# Editing a nanobody against a TROVE domain-containing protein

The target is a TROVE domain-containing protein from Actinomycetota, and its sequence here may be just one domain. The site combines helices and loops, with a mixture of hydrophobic, aromatic and charged residues.

Target sequence: MGVGRRLAAGPLTAEVWTALIPTMGYMALLRNLRNFDRAGVSDEVAATVAARLADPEQVARSRQLPMRFLSAYRAAPSLRWAWALERALDASLANVPSLPGRTLVLVDRSGSMFYSEVSGNSDLTRADAAALFGTAIALRAENADLVQFGSTAKPVELRAGESVLPVVRDRFGDLGGTNTVGALRRFYRRHDRVVIVTDEQHSGRTLPGKAVPRDVPVYTWNLAGYEFGHTEGRFTFGGLSDAAFGMVPLLEAGEREVWPF

Starting nanobody, 113 residues: DVQLQASGGGSVQAGGSLRLSCVASQNNIRFYTMGWYRQVPGSQRERVALIGVDDTYYAGSVEGRFTISRDNAKNSIYLQMNNLKPEDSAVYYCRAYKFDIYWGQGTQVTVSS

In silico complex, binder last:
Amino acid sequence: MGVGRRLAAGPLTAEVWTALIPTMGYMALLRNLRNFDRAGVSDEVAATVAARLADPEQVARSRQLPMRFLSAYRAAPSLRWAWALERALDASLANVPSLPGRTLVLVDRSGSMFYSEVSGNSDLTRADAAALFGTAIALRAENADLVQFGSTAKPVELRAGESVLPVVRDRFGDLGGTNTVGALRRFYRRHDRVVIVTDEQHSGRTLPGKAVPRDVPVYTWNLAGYEFGHTEGRFTFGGLSDAAFGMVPLLEAGEREVWPF
Amino acid sequence: DVQLQASGGGSVQAGGSLRLSCVASQNNIRFYTMGWYRQVPGSQRERVALIGVDDTYYAGSVEGRFTISRDNAKNSIYLQMNNLKPEDSAVYYCRAYKFDIYWGQGTQVTVSS
Repeated sequence: MGVGRRLAAGPLTAEVWTALIPTMGYMALLRNLRNFDRAGVSDEVAATVAARLADPEQVARSRQLPMRFLSAYRAAPSLRWAWALERALDASLANVPSLPGRTLVLVDRSGSMFYSEVSGNSDLTRADAAALFGTAIALRAENADLVQFGSTAKPVELRAGESVLPVVRDRFGDLGGTNTVGALRRFYRRHDRVVIVTDEQHSGRTLPGKAVPRDVPVYTWNLAGYEFGHTEGRFTFGGLSDAAFGMVPLLEAGEREVWPF
Repeated sequence: DVQLQASGGGSVQAGGSLRLSCVASQNNIRFYTMGWYRQVPGSQRERVALIGVDDTYYAGSVEGRFTISRDNAKNSIYLQMNNLKPEDSAVYYCRAYKFDIYWGQGTQVTVSS
């Protein structure tokens, strides 16, 4: 317990990190992968860290969403972390509710979705976040159609039990403008609900009244951080949280309260 | 995996023009969000212009003066920079993005008063 008192100045050595790692919590390990690499932590010790990061029970307890792991994966400089972060990302799907019935998932891939990048070394764009979130919902749902959209719309092929990273990396593009109504007209086919992931300010207000029947709920996650709202089965959530996910099962079970704040 | 070669930098007087070019090794840049960033020593790299499939973005400081364009047949993007100002002086980097991020080496732009 006195290790912290002996670390007066400078970056920690591999020896010091090795002594600390057994006492570090899950998030502390995840946040320090770059420091372990800089200090030269051995491959043997790194394997123990990676095993903990990939442990499905620890991932579930961390309550982290797949985006945390995608961000960490993108930031990680070495292959000795990549496999564990990919497995952790997949294990974090357990934190996403499994929606019953048929779900249509629309993922915005318009130009504005790429504007969220910080200059130089942005870790995650809204486009990546939307692809990850939409893919996670679709892989967890009982039955899903995943569609990317912009000025045009294209289906995204999914296989049962598929790992999230290959889908996000390889099956999404940049589709230009934003034509949500067109995507709905082409791809809505008697689904029990629609999920839209976008940064467009007017998505909840300009959602297509006739492209989706009034009795079919539409849930819109706006990654630009707009306030929650709803009108006649059209729900808008600002940002991504576990609480918003929990509300979909509650709302569909008929346990409606005054707006879920 | 994508190699980017940027060129076209140089020195000009204020009010002048330059055209930057960036050639990608991949023949399918049409699926990438391409762009130009710039960096002044001691500052963070800042976004200048992006070009997607049918959309563009410009930083407010360059809108109306800079034009990004794409030639998919030549696997290239360009930045036409008109009415240059001393504050446009920087190292300009091209970037390709689909999921992974690829950077070109920089090309220096120097605008003297």

Every structure and binding outcome here comes from computation, with nothing measured. Numbering runs sequentially along each chain and follows no antibody scheme. Each round edits the best design so far and is compared with it.

## Round 1: F99A

The binder's Phe99, in CDR3, lies against the target's Leu70, Asp128, Leu165, Val168 and Arg169, and its backbone hydrogen-bonds to Arg74. Is F99A predicted to help or harm binding?

It is predicted to harm it. No reliable docking emerges, perhaps because a methyl group covers too little of this partly hydrophobic patch. Phe99 stays.

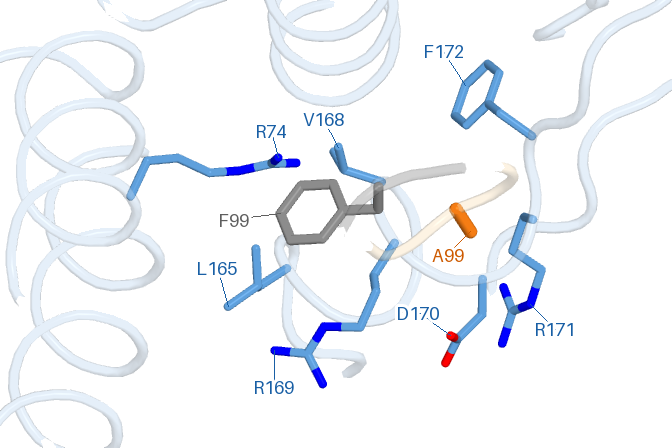
F99A near the target's Arg74, Leu165, Val168 and Arg169, with the old side chain gray, the new one orange and target residues blue. These views use one predicted model apiece and draw its polar contacts as dashes; the text counts only contacts that most of the models share.

## Round 2: F99H

If the binder's Phe99, resting on the target's Leu70, Leu165 and Val168, becomes histidine, which way would binding move?

Downward, the prediction says, and the binder's placement is uncertain. Histidine keeps a ring but is probably too polar for these neighbors. The edit is dropped.

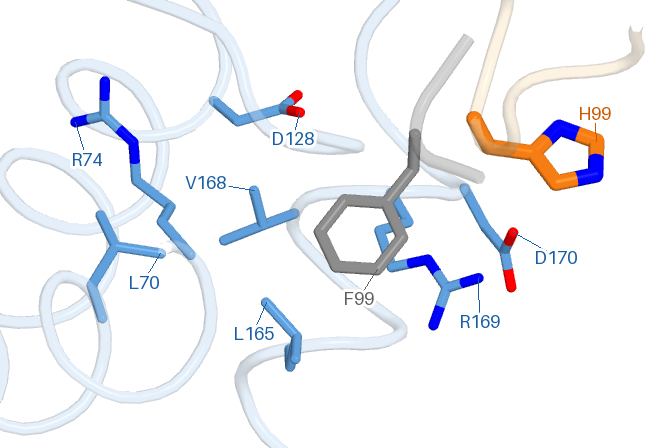
F99H beside the target's Leu70, Leu165, Val168 and Arg169.

## Round 3: Y97F

The binder's Tyr97, in CDR3, touches the target's Phe114 and Thr125 and hydrogen-bonds to Thr125 and Asp128. Does the binder attach better after Y97F?

No, it is predicted to attach less well, with no dependable binding position. Only the hydroxyl is removed, which suggests that its hydrogen bonding matters. Tyr97 stays.

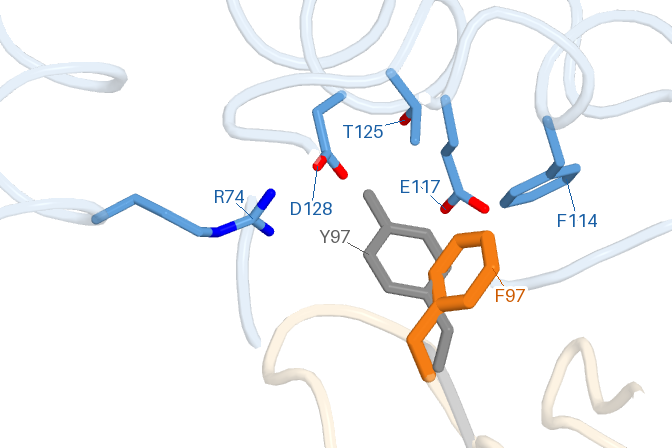
Y97F laid onto the earlier design's pose, near the target's Phe114, Thr125 and Asp128.

## Round 4: F99D

The binder's Phe99 touches the target's Arg169 and Asp128 as well as its hydrophobic patch. Does F99D strengthen binding?

No, predicted binding gets weaker, and no convincing complex forms. Any attraction to arginine is probably outweighed by placing a charge near the target's leucines and Asp128. The starting design stands.

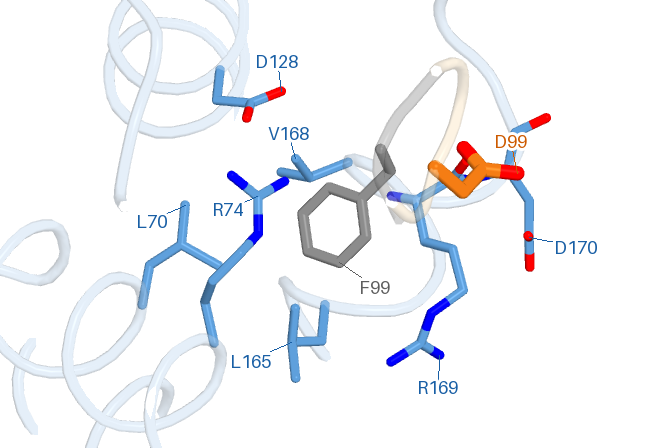
F99D laid onto the earlier design's pose, among the target's Leu70, Asp128, Leu165 and Arg169.

## Round 5: D54S

The binder's Asp54, in CDR2, rests against the target's Gly176. Does binding survive D54S intact?

Yes, and it is predicted to improve. Serine only grazes the target's Gly176 and Gly177, so contacts do not explain the gain, though shedding a negative charge near the target's Asp174 may help. D54S is carried forward.

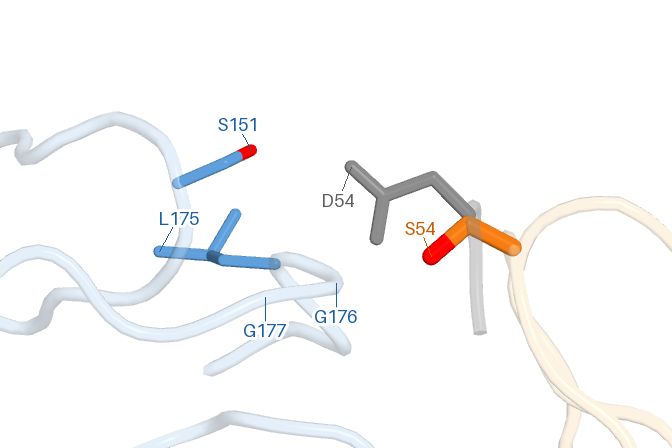
D54S beside the target's Gly176 and Gly177.

## Round 6: D55F

The binder's Asp55, in CDR2, now touches and hydrogen-bonds to the target's Tyr115. Does D55F help or harm?

It helps, by the prediction. Phenylalanine gives up that hydrogen bonding but lies across the target's Gly111, Phe114, Tyr115 and Asp174, and a flat ring plausibly suits this aromatic surface. The binder's Ser54 gains hydrogen bonds to the target's Asp174 and Gly176 backbone, and its Asp100 to the target's Tyr73, while its Tyr97 leaves the target's Phe114. D55F is kept.

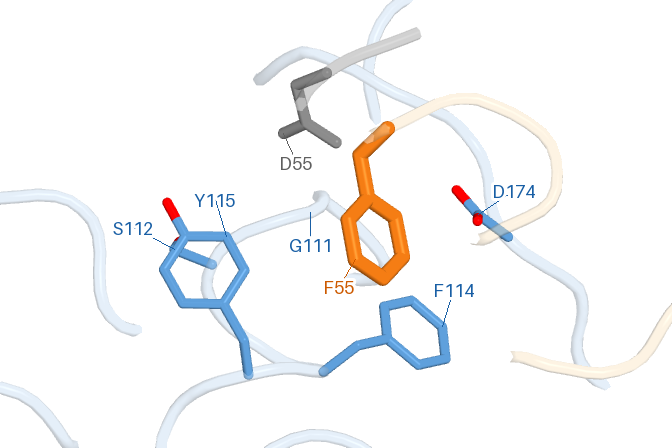
D55F against the target's Gly111, Phe114, Tyr115 and Asp174.

## Round 7: F99W

The binder's Phe99 now touches the target's Tyr73 along with its earlier partners. Where would F99W move binding?

Downward, the model suggests. Tryptophan keeps most contacts, trading the target's Tyr73 for Arg74. But the binder's Tyr97 loses its hydrogen bond to the target's Thr125, and its Asp100 loses its bonds to the target's Tyr73 and Arg169. The larger ring seems to crowd its neighbors, and it is not kept.

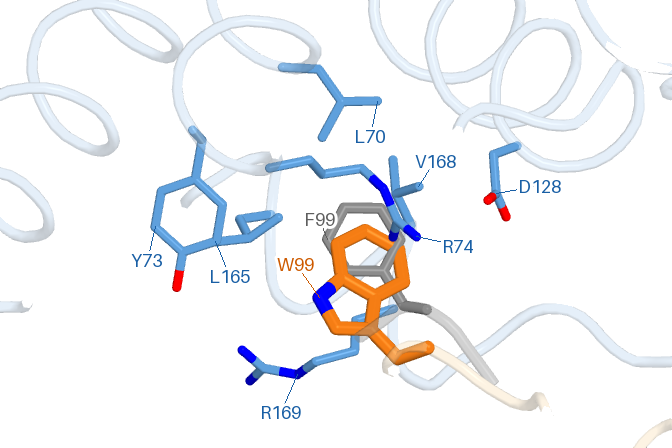
F99W among the target's Leu70, Tyr73, Arg74 and Arg169.

## Round 8: F99V

The binder's Phe99 spans the target's Leu70, Tyr73, Asp128, Leu165, Val168 and Arg169. Does the binder attach better after F99V?

Yes, it is predicted to attach far better. Valine touches just the target's Val168 and Arg169 and retains the backbone hydrogen bond to Arg74. The binder's Tyr97 now lies against and hydrogen-bonds to the target's Arg74, and its Lys98 reaches the target's Arg169.

A compact hydrophobic group, more substantial than alanine, may fill the spot while letting the loop settle closer, although alanine was tried on an earlier design. F99V is carried forward.

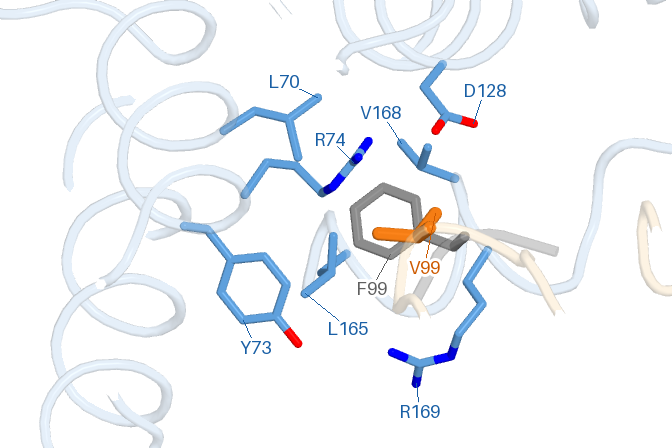
F99V near the target's Arg74, Val168 and Arg169.

## Round 9: V53K

The binder's Val53, in CDR2, touches the target's Asp174 and hydrogen-bonds to it through the backbone. Does V53K strengthen binding?

No, predicted binding stays about the same. Lysine makes the same contacts and forms no salt bridge, so the backbone may be what counts here. Val53 stays.

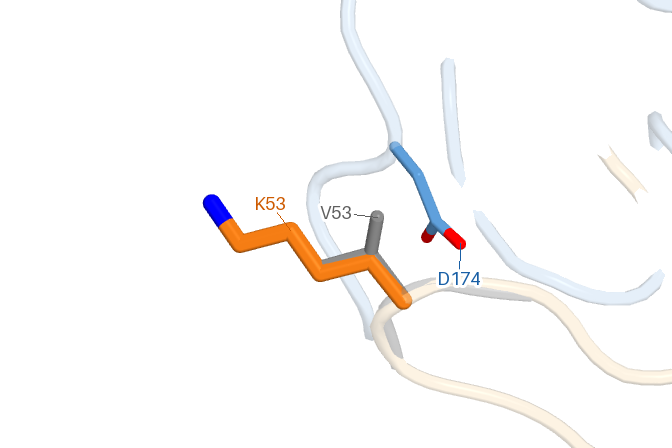
V53K beside the target's Asp174.

## Round 10: D100Y

The binder's Asp100, in CDR3, touches and hydrogen-bonds to the target's Tyr73 and forms a salt bridge with Arg169. Does binding survive D100Y intact?

No, it is predicted to weaken sharply, and the binder cannot be placed reliably. A bulky neutral ring cannot replace the salt bridge, which likely anchors the loop. Asp100 stays.

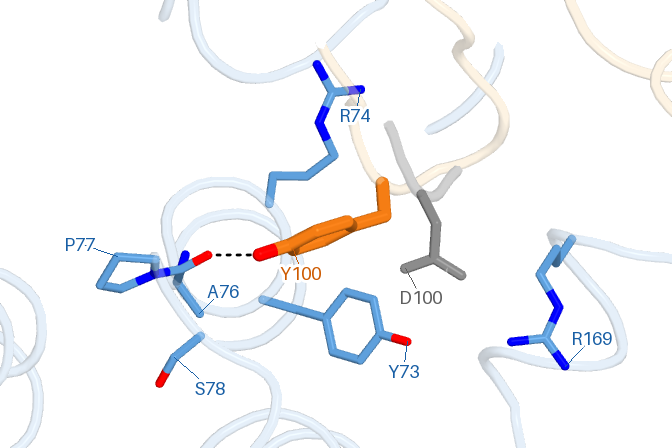
D100Y near the target's Tyr73, Arg74 and Arg169.

## Round 11: Y57A

The binder's Tyr57, in CDR2, leans on the target's Tyr115. Does Y57A help or harm?

It harms predicted binding. Alanine still touches the target's Tyr115 but presumably covers too little of it. The edit is dropped.

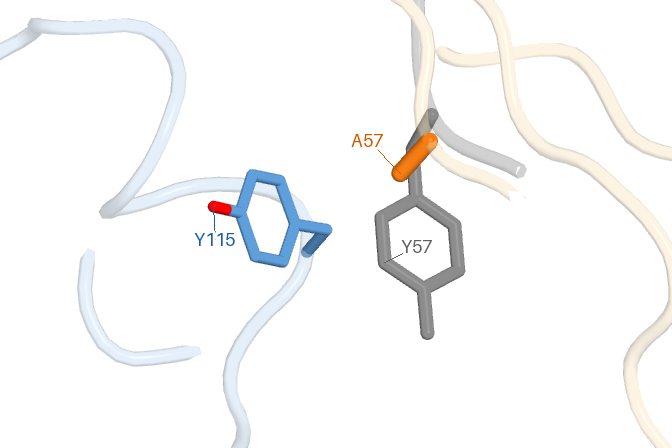
Y57A beside the target's Tyr115.

## Round 12: Y57V

If valine replaces the binder's Tyr57 against the target's Tyr115, which way would binding move?

Probably nowhere, as the prediction is about flat. Valine keeps the contact, suggesting that modest hydrophobic bulk is enough. The binder's Ser54 loses its hydrogen bond to the target's Gly176, and its Phe55 leaves the target's Asp174, at little apparent cost. The best design so far is unchanged.

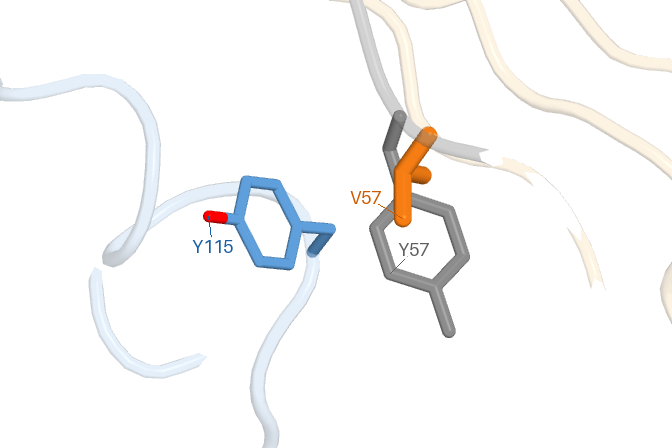
Y57V beside the target's Tyr115.

## Round 13: F55S

The binder's Phe55 covers the target's Gly111, Phe114, Tyr115 and Asp174. Does the binder attach better after F55S?

No, it is predicted to attach far less well, with no trustworthy docking. Small, polar serine probably leaves the aromatic surface bare. Phe55 stays.

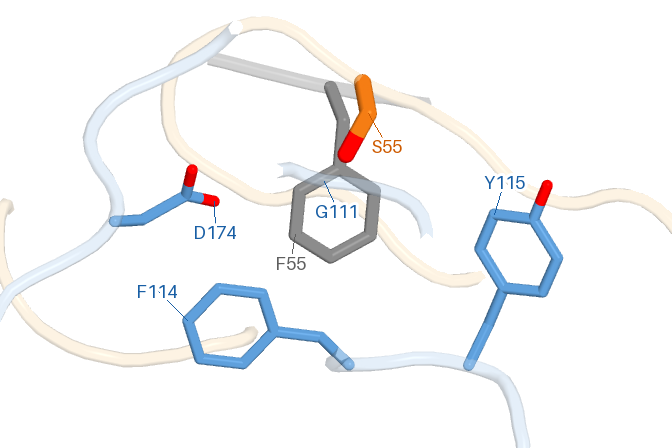
F55S near the target's Gly111, Phe114 and Tyr115.

## Round 14: R30E/V53K/Y57V/I101Q

The binder's Arg30, in CDR1, has no lasting target contact. Its Val53 meets the target's Asp174, its Tyr57 the target's Tyr115, and its Ile101, in CDR3, the target's Arg74. Does R30E/V53K/Y57V/I101Q strengthen binding?

Yes, predicted binding strengthens. The binder's Glu30 makes no lasting contact either, Lys53 and Val57 keep their partners, and Gln101 only brushes the target's Arg74. The contacts lost with Y57V alone are lost again.

Nothing at the interface clearly explains the gain. V53K and Y57V were each about neutral alone, and the other edits were never isolated, so none can take the credit. All four are carried forward.

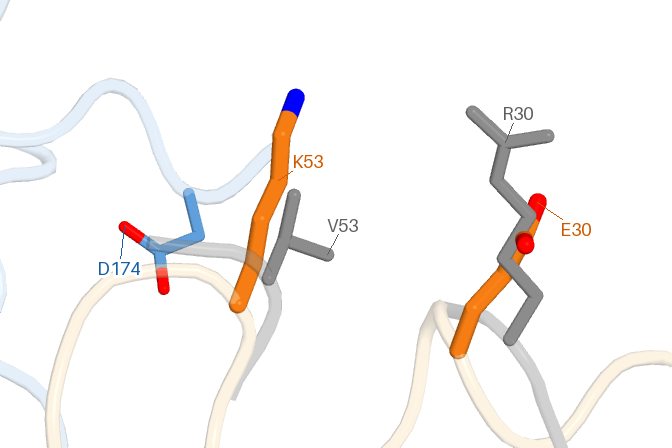
V53K and R30E, with the target's Asp174.

## Round 15: Y97P

The binder's Tyr97 lies against the target's Arg74, Thr125 and Asp128, hydrogen-bonding to Arg74 and Asp128. Does binding survive Y97P intact?

No, predicted binding falls steeply. Proline scarcely reaches the target's Asp128, and the binder shifts. Its Lys53 and Ser54 lose contacts with the target's Asp174, its Phe31 meets the target's Phe172 and Gly173, and its Asp1 nears the target's like-charged Asp170. Proline lacks both ring reach and hydroxyl and may also distort the loop. Tyr97 stays.

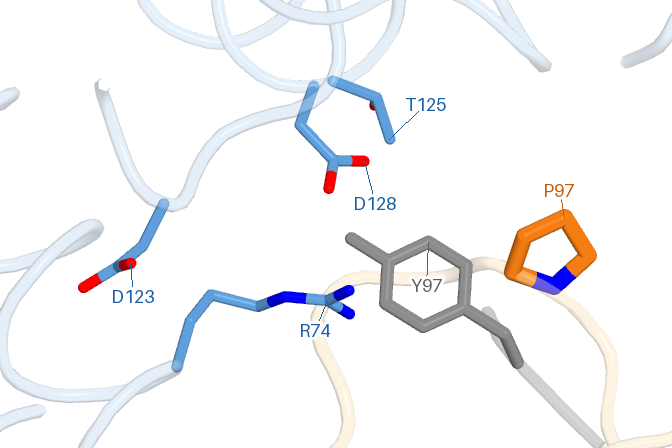
Y97P near the target's Arg74, Thr125 and Asp128.

## Round 16: F55L

The binder's Phe55 rests on the target's Gly111, Phe114 and Tyr115. Does F55L help or harm?

It is predicted to harm binding greatly, leaving no reliable complex. Leucine is hydrophobic too, so the flat aromatic shape appears to matter. The edit is dropped.

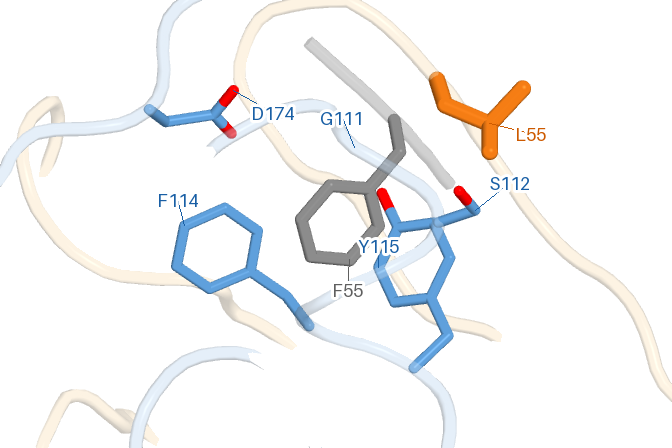
F55L near the target's Gly111, Phe114 and Tyr115.

## Round 17: L50Q/S54Y/F55H/Q101Y

In CDR2, the binder's Leu50 touches the target's Tyr115, its Ser54 hydrogen-bonds to the target's Asp174, and its Phe55 covers the target's aromatic patch. Its Gln101 skims the target's Arg74. Where would L50Q/S54Y/F55H/Q101Y move binding?

Far downward, by the prediction, with the binder's position unresolved. A more polar surface facing the target's Tyr115 and extra bulk elsewhere could both contribute, but no single edit can be blamed. None is kept.

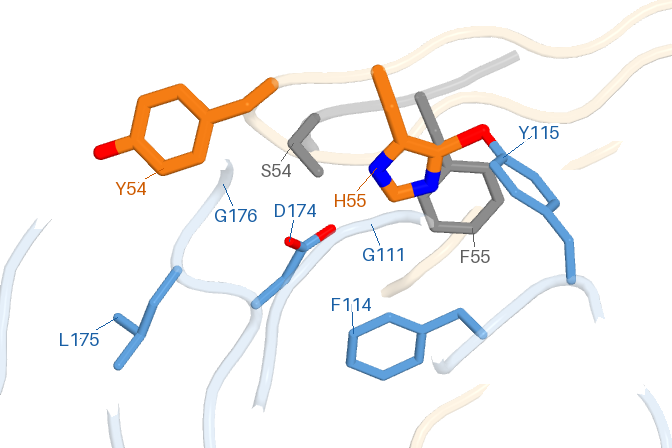
F55H and S54Y near the target's Phe114, Tyr115, Asp174 and Gly176.

## The resulting design

The best design overall comes from round 14 and carries R30E/V53K/D54S/D55F/Y57V/F99V/I101Q. It is predicted to bind far better than the start, and its interface is modelled with confidence.

Final sequence: DVQLQASGGGSVQAGGSLRLSCVASQNNIEFYTMGWYRQVPGSQRERVALIGKSFTVYAGSVEGRFTISRDNAKNSIYLQMNNLKPEDSAVYYCRAYKVDQYWGQGTQVTVSS

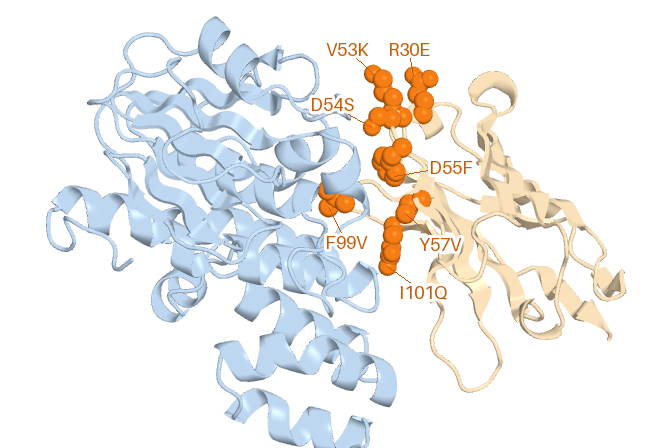
The whole final complex, with the target pale blue, the binder pale orange and the side chains that differ from the start as orange spheres.

## What does this target want from a binder?

In CDR3, the predictions favor tyrosine at binder position 97, hydrogen-bonding to the target's Arg74 and Asp128. They favor compact, hydrophobic valine at 99, which in the final complex meets the target's Tyr73, Leu165, Val168 and Arg169, and aspartate at 100, paired with the target's Tyr73 and Arg169. The binder's Lys98 adds a salt bridge to the target's Asp170, though it was never varied.

In CDR2, they favor phenylalanine at 55 over the target's Gly111, Phe114 and Tyr115, and serine over aspartate at 54, beside the target's Asp174. Position 57 accepts valine or tyrosine, and 53 accepts valine or lysine. The binder's Leu50 and framework Arg47 also contact the target's Tyr115.

The predictions argue against tiny, polar or oversized side chains at 99, removing the hydroxyl at 97, trading the acid at 100 for a bulky neutral ring, losing the aromatic ring at 55, and shrinking 57 to alanine.